Scientist: The target is a ubiquitin-like domain-containing protein from unclassified Candidatus Micrarchaeota, possibly just one domain of it: MSEFNIKVTQTTSGKEIILAVEGDYSVSSVLEVLAENLHLKDRFVLATKENKILNPDMTLEEAEIKENQELLLIPDPTGG

The starting antibody Fv, numbered sequentially along each chain, is: VH: EVQLQQSGAELVKPGASVKLSCTASGFPLNKKFIHWVKQRPEQGLEWIGRIFKAIGDIKYDPKFQGKATITADTSSNAAYLQLSSLTSEDTAVYFCARLYNSDVYWGQGTLVTVSS VL: DIVLTQSPASLAVSLGQRATISCRASESLYDDDDDYLHWYQQKPGQPPKLLIYRASNLQSGIPTRFSGSGSRTDFTLTINPVEADDVATYYCQQSYDSLYAFGGGTKLEIK

This is the structural model for those sequences.
């Protein structure tokens, strides 16, 4: 699997991070890495710019995430 | 029940290497950051490094670069700390831990004694 | 690397009195309304035990006589009142940076 970059924007803070990933990474594993890098203390989900929430059990490839894709990190709506 | 179980005490000679294990129960180790911490006799805690196995994310304190190698094995649900070129300065208790906000679990520690 | 400096290195306190332990960070640990500074207690022969996470949050199962305060670079662990069971070494730890660090420790004794 080749490595590619994605850009993640935390909507609550406006913080952006560019993360190197591979297509076989699960969404849940990406969320765990983001939790460490962005000091997350609540539950978050990843979404596309079209506000489609990604299933945490899918791989990035299965969710059709491409190089230089922009994703949103938003509070888990079920956590509120 | 979440638990980190560490391998038994080691008595080793200077210049040798040793590999310590840390086996998780109650959670998949490869999907959490696992940390290693050193404590020399009657001394403070020193952070060595950490691993997130599922994406191959490994980081070390610069002090331990070249001394420590952190690995993990998904099939055995275990993390490992290898220490090379042992000296008396490596005599210590070594802990593995999950350290994330309130989600904190420590192994019981493994004593490594480097005898000259 | 972030350096955490604890003071004092050792402290003797009478039973029933207040103990105050300081931790100073070489750079701010503040992000998003929280400070990523944690406090641990360690007794001989045991692993550390988490007392306080993110500066002021009491861990489940820890007595309310333990409290944390401070922000950015200056943090305090308070034990009030001190009991005999509190004889231990106390460490601060930061998780603000991905390269974690511990303070040098503060040994608490009963006078």
């Amino acid at each position: 699997m080749s490595e590619f970059n994605i850009k993640v924007t935390q909507t609550t803070s406006g913080k952006e991070i560019i993360l190197a990933v591979e297509g076989d990474y699960s969404v849940s594993s990406v969320l765990e890495v983001l939790a460490e890098n962005l000091h997350l203390k609540d539950r978050f989900v990843l979404a596309t710019k079209e506000n489609k929430i990604l299933n945490p059990d899918m791989t990035l490839e299965e969710a059709e995430i491409k190089e230089n894709q922009e994703l949103l990190l938003i509070p888990d709506p079920t956590g509120g | 029940e979440v638990q980190l179980q560490q391998s038994g005490a080691e008595l080793v000679k200077p210049g040798a290497s040793v590999k310590l294990s840390c086996t998780a129960s109650g959670f998949p180790l490869n999907k959490k950051f696992i940390h290693w911490v050193k404590q020399r006799p009657e001394q403070g805690l020193e952070w060595i490094g950490r691993i997130f196995k599922a994406i191959g994310d490994i980081k070390y304190d610069p002090k331990f670069q070249g001394k420590a190698t952190i690995t993990a094995d998904t099939s055995s649900n275990a993390a490992y700390l290898q220490l090379s070129s042992l000296t008396s300065e490596d005599t210590a208790v070594y802990f593995c831990a999950r350290l994330y906000n309130s989600d904190v679990y420590w192994g019981q520690g493994t004593l490594v004694t480097v005898s000259s | 690397d972030i350096v955490l400096t604890q003071s004092p290195a050792s402290l003797a306190v009478s039973l029933g009195q207040r103990a105050t332990i300081s931790c100073r960070a070489s750079e701010s640990l503040y992000d998003d309304d929280d400070d990523y500074l944690h406090w641990y207690q360690q007794k001989p022969g045991q692993p550390p035990k988490l007392l306080i996470y993110r500066a002021s949050n009491l861990q489940s199962g820890i007595p309310t006589r333990f409290s944390g305060s401070g922000s950015r670079t200056d943090f305090t662990l308070t034990i009030n009142p001190v009991e005999a069971d509190d004889v231990a070494t106390y460490y601060c730890q930061q998780s603000y940076d991905s390269l974690y660090a511990f303070g040098g420790g503060t040994k608490l004794e009963i006078k």

Colleague: All structures and binding effects here are computed predictions, not measurements.

Scientist: What does heavy-chain I55->N + Y100->F do?

Colleague: I55 lies against target Y25 and V33 and bonds to Y25 through its backbone. Y100 rests on target A35 and hydrogen-bonds to the A35 and L40 backbones. The mutant ranks lower, with no reliable pose. Losing either the nonpolar side chain or the hydroxyl could be responsible.

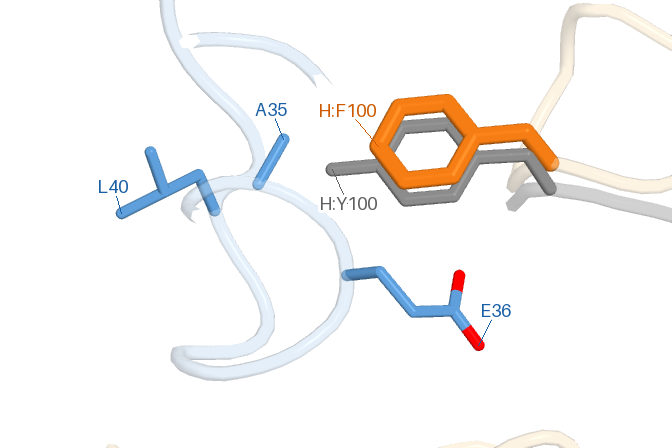
Heavy-chain Y100->F near target A35, E36 and L40, with the old side chain gray, the new one orange and target residues blue. These views use one predicted model apiece and draw its polar contacts as dashes; only those that persist from model to model count as bonds in the text.

Scientist: And heavy-chain F33->I + light-chain D32->L?

Colleague: F33 covers the target helix at E32, V33 and E36, while D32 makes a backbone hydrogen bond with target K41. There is a large predicted loss, and placement is uncertain. Isoleucine may cover the helix poorly, or leucine may not suit its polar surroundings.

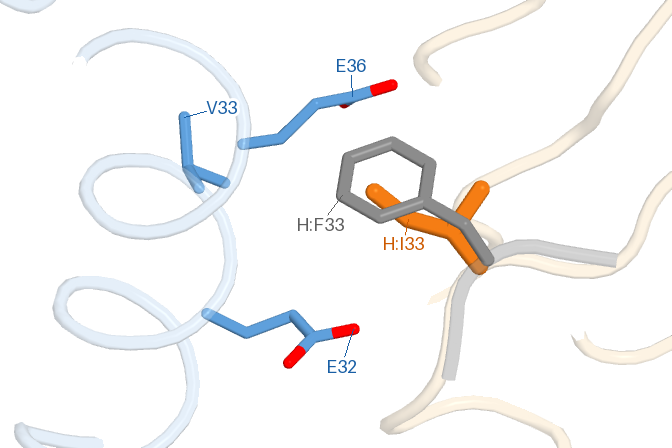
Heavy-chain F33->I beside target E32, V33 and E36.

Scientist: How about heavy-chain F52->D + N101->A?

Colleague: F52 sits against target S29, E32 and V33, and N101 grazes target L40 and K41. The pair is predicted to diminish binding sharply and yields no dependable structure. A carboxylate beside target E32 could be repelled, although the alanine may also contribute.

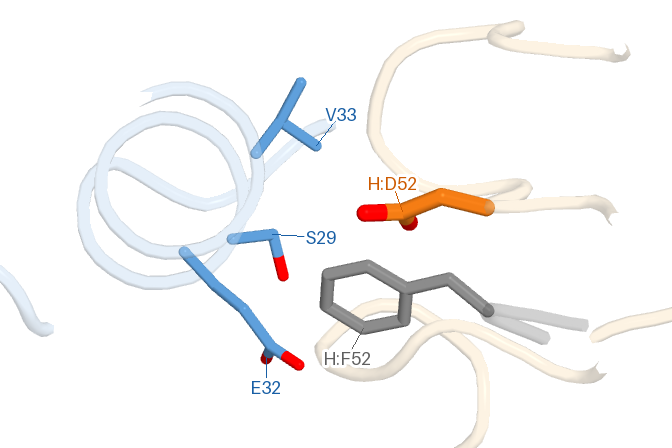
Heavy-chain F52->D near target S29, E32 and V33.

Scientist: What about light-chain D31->A + Y36->N?

Colleague: Both contact and hydrogen-bond to target H39, Y36 to its backbone, and D31 also forms a salt bridge with target K15. This mutant ranks far lower, its pose unresolved. Shortening both side chains probably loosens the hold on the H39 loop.

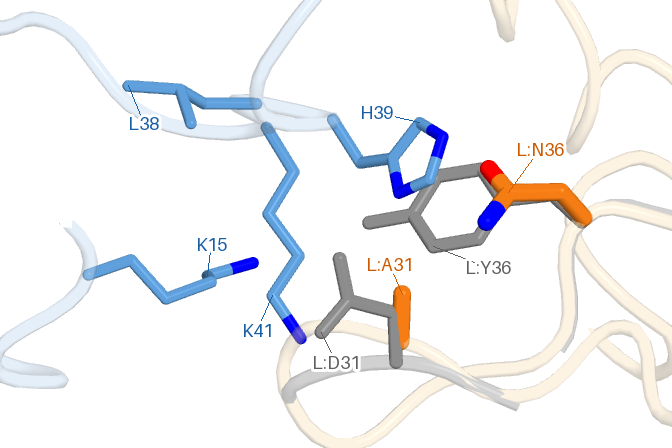
Light-chain D31->A + Y36->N, overlaid on the earlier design's pose, with target K15, L38, H39 and K41.

Scientist: What happens with heavy-chain A54->S?

Colleague: A54, in CDR-H2, only brushes target Y25 and S29. Predicted binding is essentially unchanged. Serine hydrogen-bonds to S29, perhaps merely replacing a bond to water, so the starting design remains the current lead.

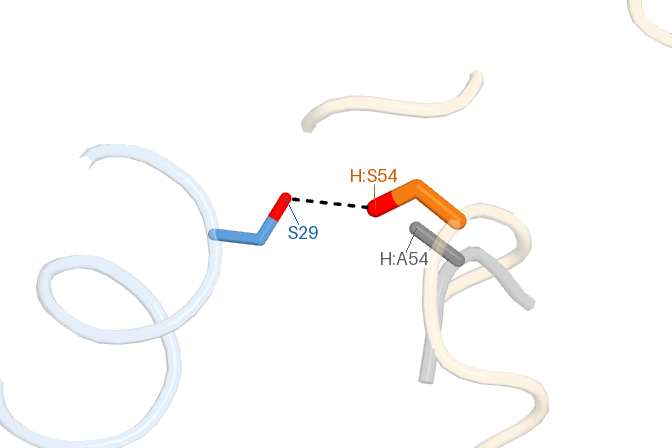
Heavy-chain A54->S beside target S29.

Scientist: And heavy-chain F52->W + Y100->N?

Colleague: These replace the ring on target S29, E32 and V33 and the tyrosine bonded to target A35 and L40. The combination is predicted to destabilize the complex severely, and no trustworthy pose emerges. Tryptophan may crowd the helix, or asparagine may be too short.

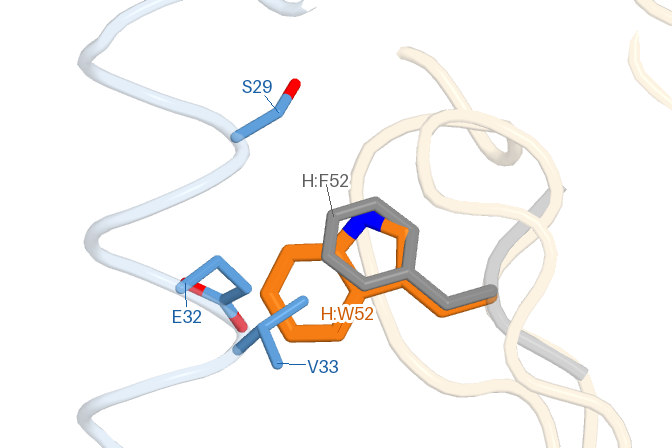
Heavy-chain F52->W, overlaid on the earlier design's pose, with target S29, E32 and V33.

Scientist: How does heavy-chain I55->F + Y100->H fare?

Colleague: I55 leans on target Y25 and V33, and Y100 bonds to the target backbone at A35 and L40. The mutant ranks about level and is not kept. F55 spreads across target V21, Y25, S29, V30 and V33, whereas H100 loses the bonds and just skims A35 and E36. The two effects may cancel.

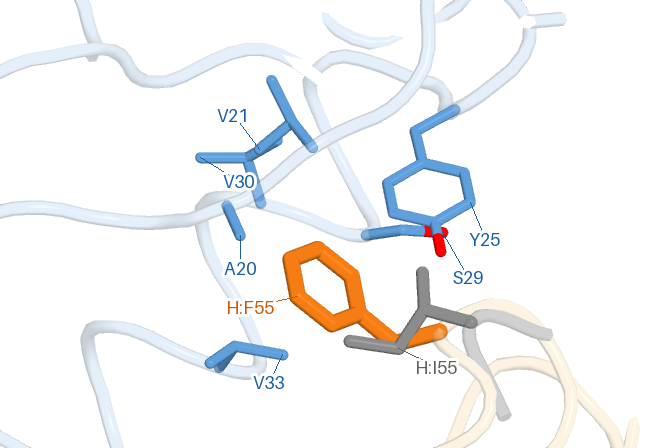
Heavy-chain I55->F among target V21, Y25, S29, V30 and V33.

Scientist: What about heavy-chain K31->E + I55->F?

Colleague: K31 hardly reaches target E32, and I55 has its Y25 and V33 contacts. The result is a predicted gain, making this the current lead. F55 again fills the wider, largely hydrophobic patch, while E31 lightly touches target S26, S28, S29 and E32. The extra burial is a plausible cause, but neither substitution appears alone.

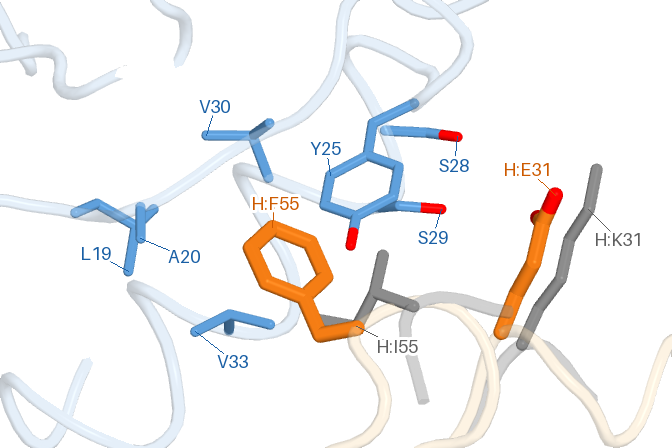
Heavy-chain K31->E + I55->F near target Y25, S28, S29, V30 and V33.

Scientist: And light-chain D32->N + L99->A?

Colleague: D32 has its backbone bond with target K41, and L99 makes no lasting target contact. The pair is predicted to boost binding, and both join the current lead. N32 keeps that bond and adds others to the target L38 and H39 backbones, although heavy-chain R50 loses its salt bridge with target E36. An amide can donate hydrogen bonds to carbonyls, unlike a carboxylate, which may explain the gain. A99 still makes no steady contact but could act indirectly.

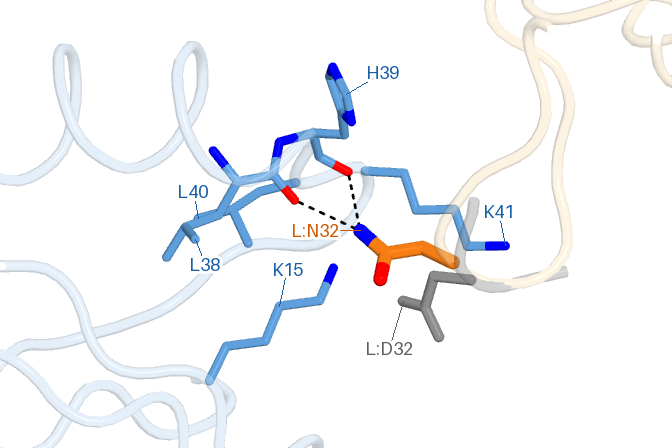
Light-chain D32->N near target K15, L38, H39, L40 and K41.

Scientist: What does light-chain N32->G do?

Colleague: N32 bonds to target L38, H39 and K41. Glycine brings a large predicted loss and an uncertain pose. It removes the amide and may make CDR-L1 too flexible.

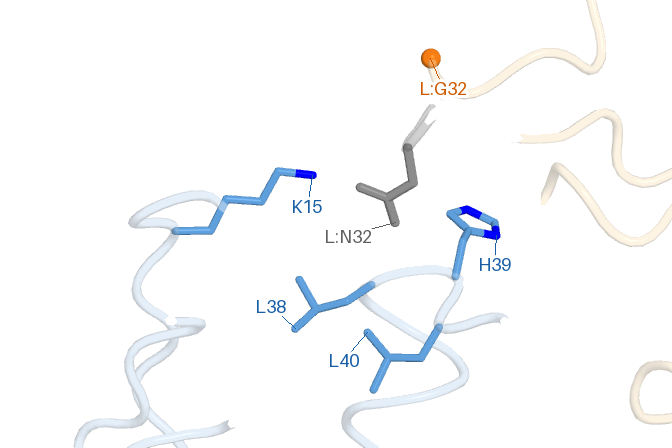
Light-chain N32->G near target K15, L38, H39 and L40.

Scientist: How about heavy-chain F55->L + Y100->K?

Colleague: F55 spans the patch from target V21 to V33, while Y100 rests on target A35 and bonds to the L40 backbone. Together they are predicted to impair binding. L55 reaches only Y25 and V33. K100 bonds to the A35 backbone and pairs with target E36, but that apparently cannot make up for replacing two rings.

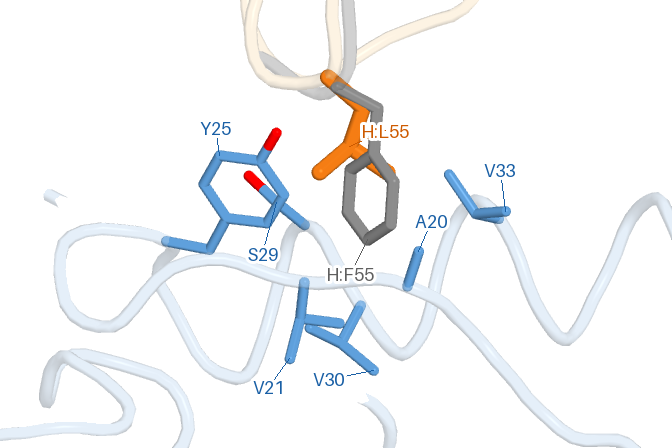
Heavy-chain F55->L among target V21, Y25, S29, V30 and V33.

Scientist: And heavy-chain F52->L?

Colleague: F52 presses on target S29, E32 and V33. Leucine is predicted to stabilize the complex and enters the current lead. It gives up V33, but heavy-chain K32 now lies against target E32, heavy-chain F33 gains a backbone bond with E32, and heavy-chain R50 regains target E36. A smaller nonpolar side chain may let its neighbors settle onto the helix.

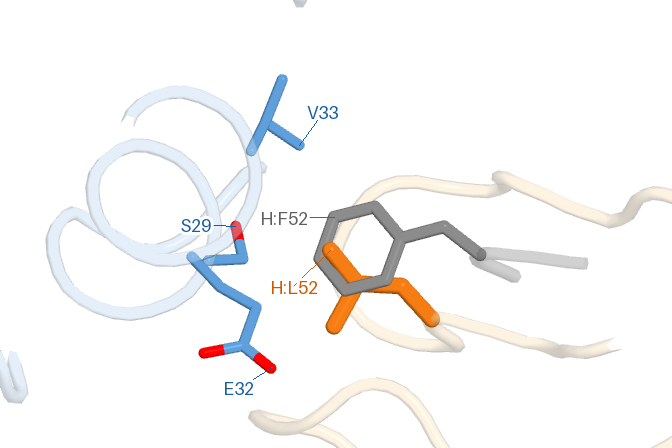
Heavy-chain F52->L beside target S29, E32 and V33.

Scientist: What does heavy-chain A54->S do in this background?

Colleague: A54 now hydrogen-bonds through its backbone to target S29. The ranking hardly moves, so alanine stays. Serine makes the same bond, which needs no hydroxyl.

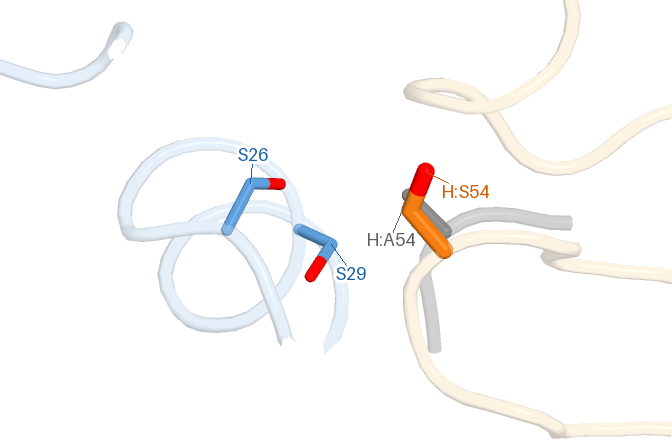
Heavy-chain A54->S near target S26 and S29.

Scientist: What about light-chain D34->W?

Colleague: D34 lies against target K41 and forms a salt bridge with it. Tryptophan is predicted to diminish binding. It still touches the lysine, suggesting that contact cannot stand in for the charge pairing.

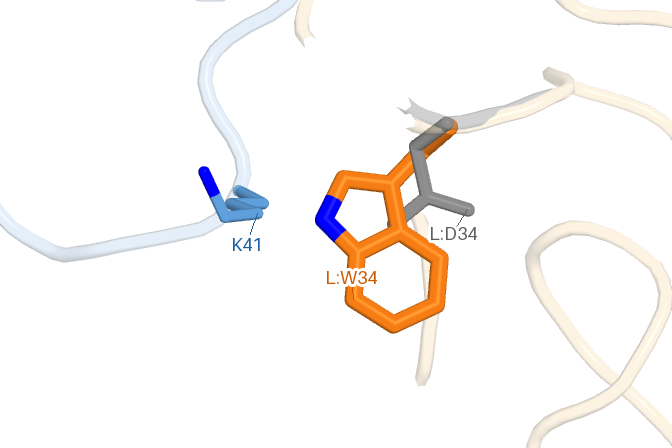
Light-chain D34->W beside target K41.

Scientist: And heavy-chain R98->F?

Colleague: R98, in CDR-H3, forms a salt bridge with target E32. The mutant ranks lower. F98 finds no steady target contact and the antibody sits differently, so the charge pair may help set its orientation.

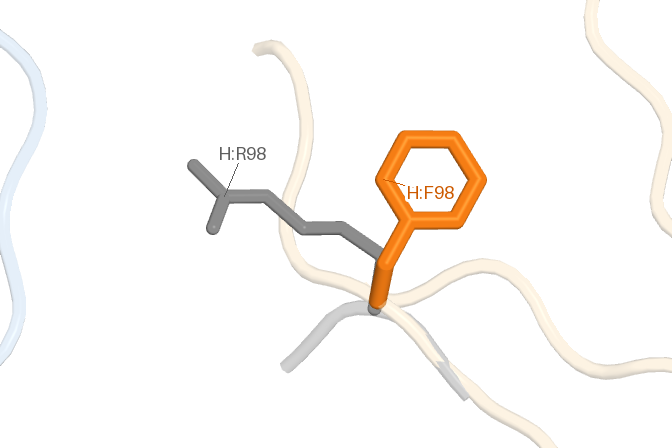
Heavy-chain R98->F, with the old binder overlaid on the new pose and no target residue close enough to draw.

Scientist: How does light-chain S98->I fare?

Colleague: S98, in CDR-L3, scarcely touches target E36. There is no appreciable predicted change, and serine stays. I98 makes no lasting contact. Heavy-chain R50 loses its bridge with target E36 and light-chain N32 a bond with target K15, so the contacts do not explain the even result.

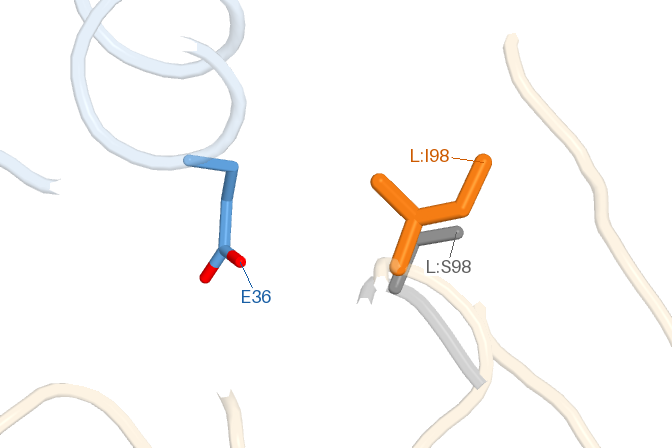
Light-chain S98->I near target E36.

Scientist: Which design comes out best?

Colleague: The one carrying heavy-chain K31->E + F52->L + I55->F and light-chain D32->N + L99->A. It ranks far higher than the start, with a confidently predicted interface. Its sequence is: VH: EVQLQQSGAELVKPGASVKLSCTASGFPLNEKFIHWVKQRPEQGLEWIGRILKAFGDIKYDPKFQGKATITADTSSNAAYLQLSSLTSEDTAVYFCARLYNSDVYWGQGTLVTVSS VL: DIVLTQSPASLAVSLGQRATISCRASESLYDNDDDYLHWYQQKPGQPPKLLIYRASNLQSGIPTRFSGSGSRTDFTLTINPVEADDVATYYCQQSYDSAYAFGGGTKLEIK

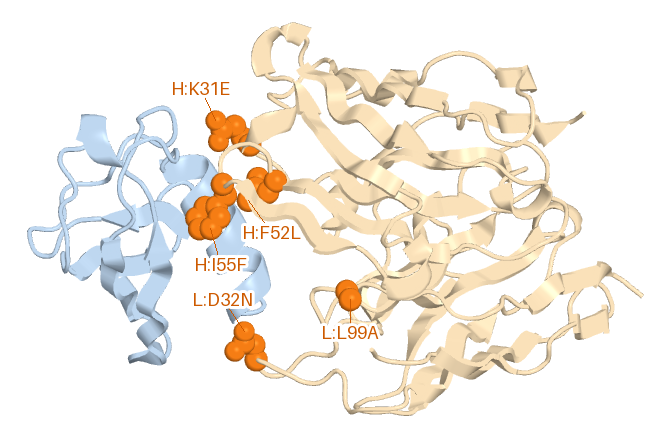
The final complex, with the target pale blue, the binder pale orange and side chains that differ from the start as orange spheres.

Scientist: What does this target want from a binder?

Colleague: Along the helix, the predictions favor nonpolar cover alongside positive charges. That means leucine over phenylalanine at heavy-chain 52 and arginine at heavy-chain 98 for target E32. On less direct evidence, it also means phenylalanine at heavy-chain 55 for the patch around target Y25 and V33, with heavy-chain F33 and Y100 retained.

For the target's H39 and K41 loop, they favor polar light-chain partners: an amide at 32 for the backbone, an acid at 34 for K41, and probably D31 and Y36 around H39.

They argue against glycine at light-chain 32 and against trading the salt bridges of light-chain D34 or heavy-chain R98 for aromatic bulk. Aspartate or tryptophan at heavy-chain 52 is also suspect, though each appears only in a pair. Serine at heavy-chain 54 and isoleucine at light-chain 98 offer no predicted benefit.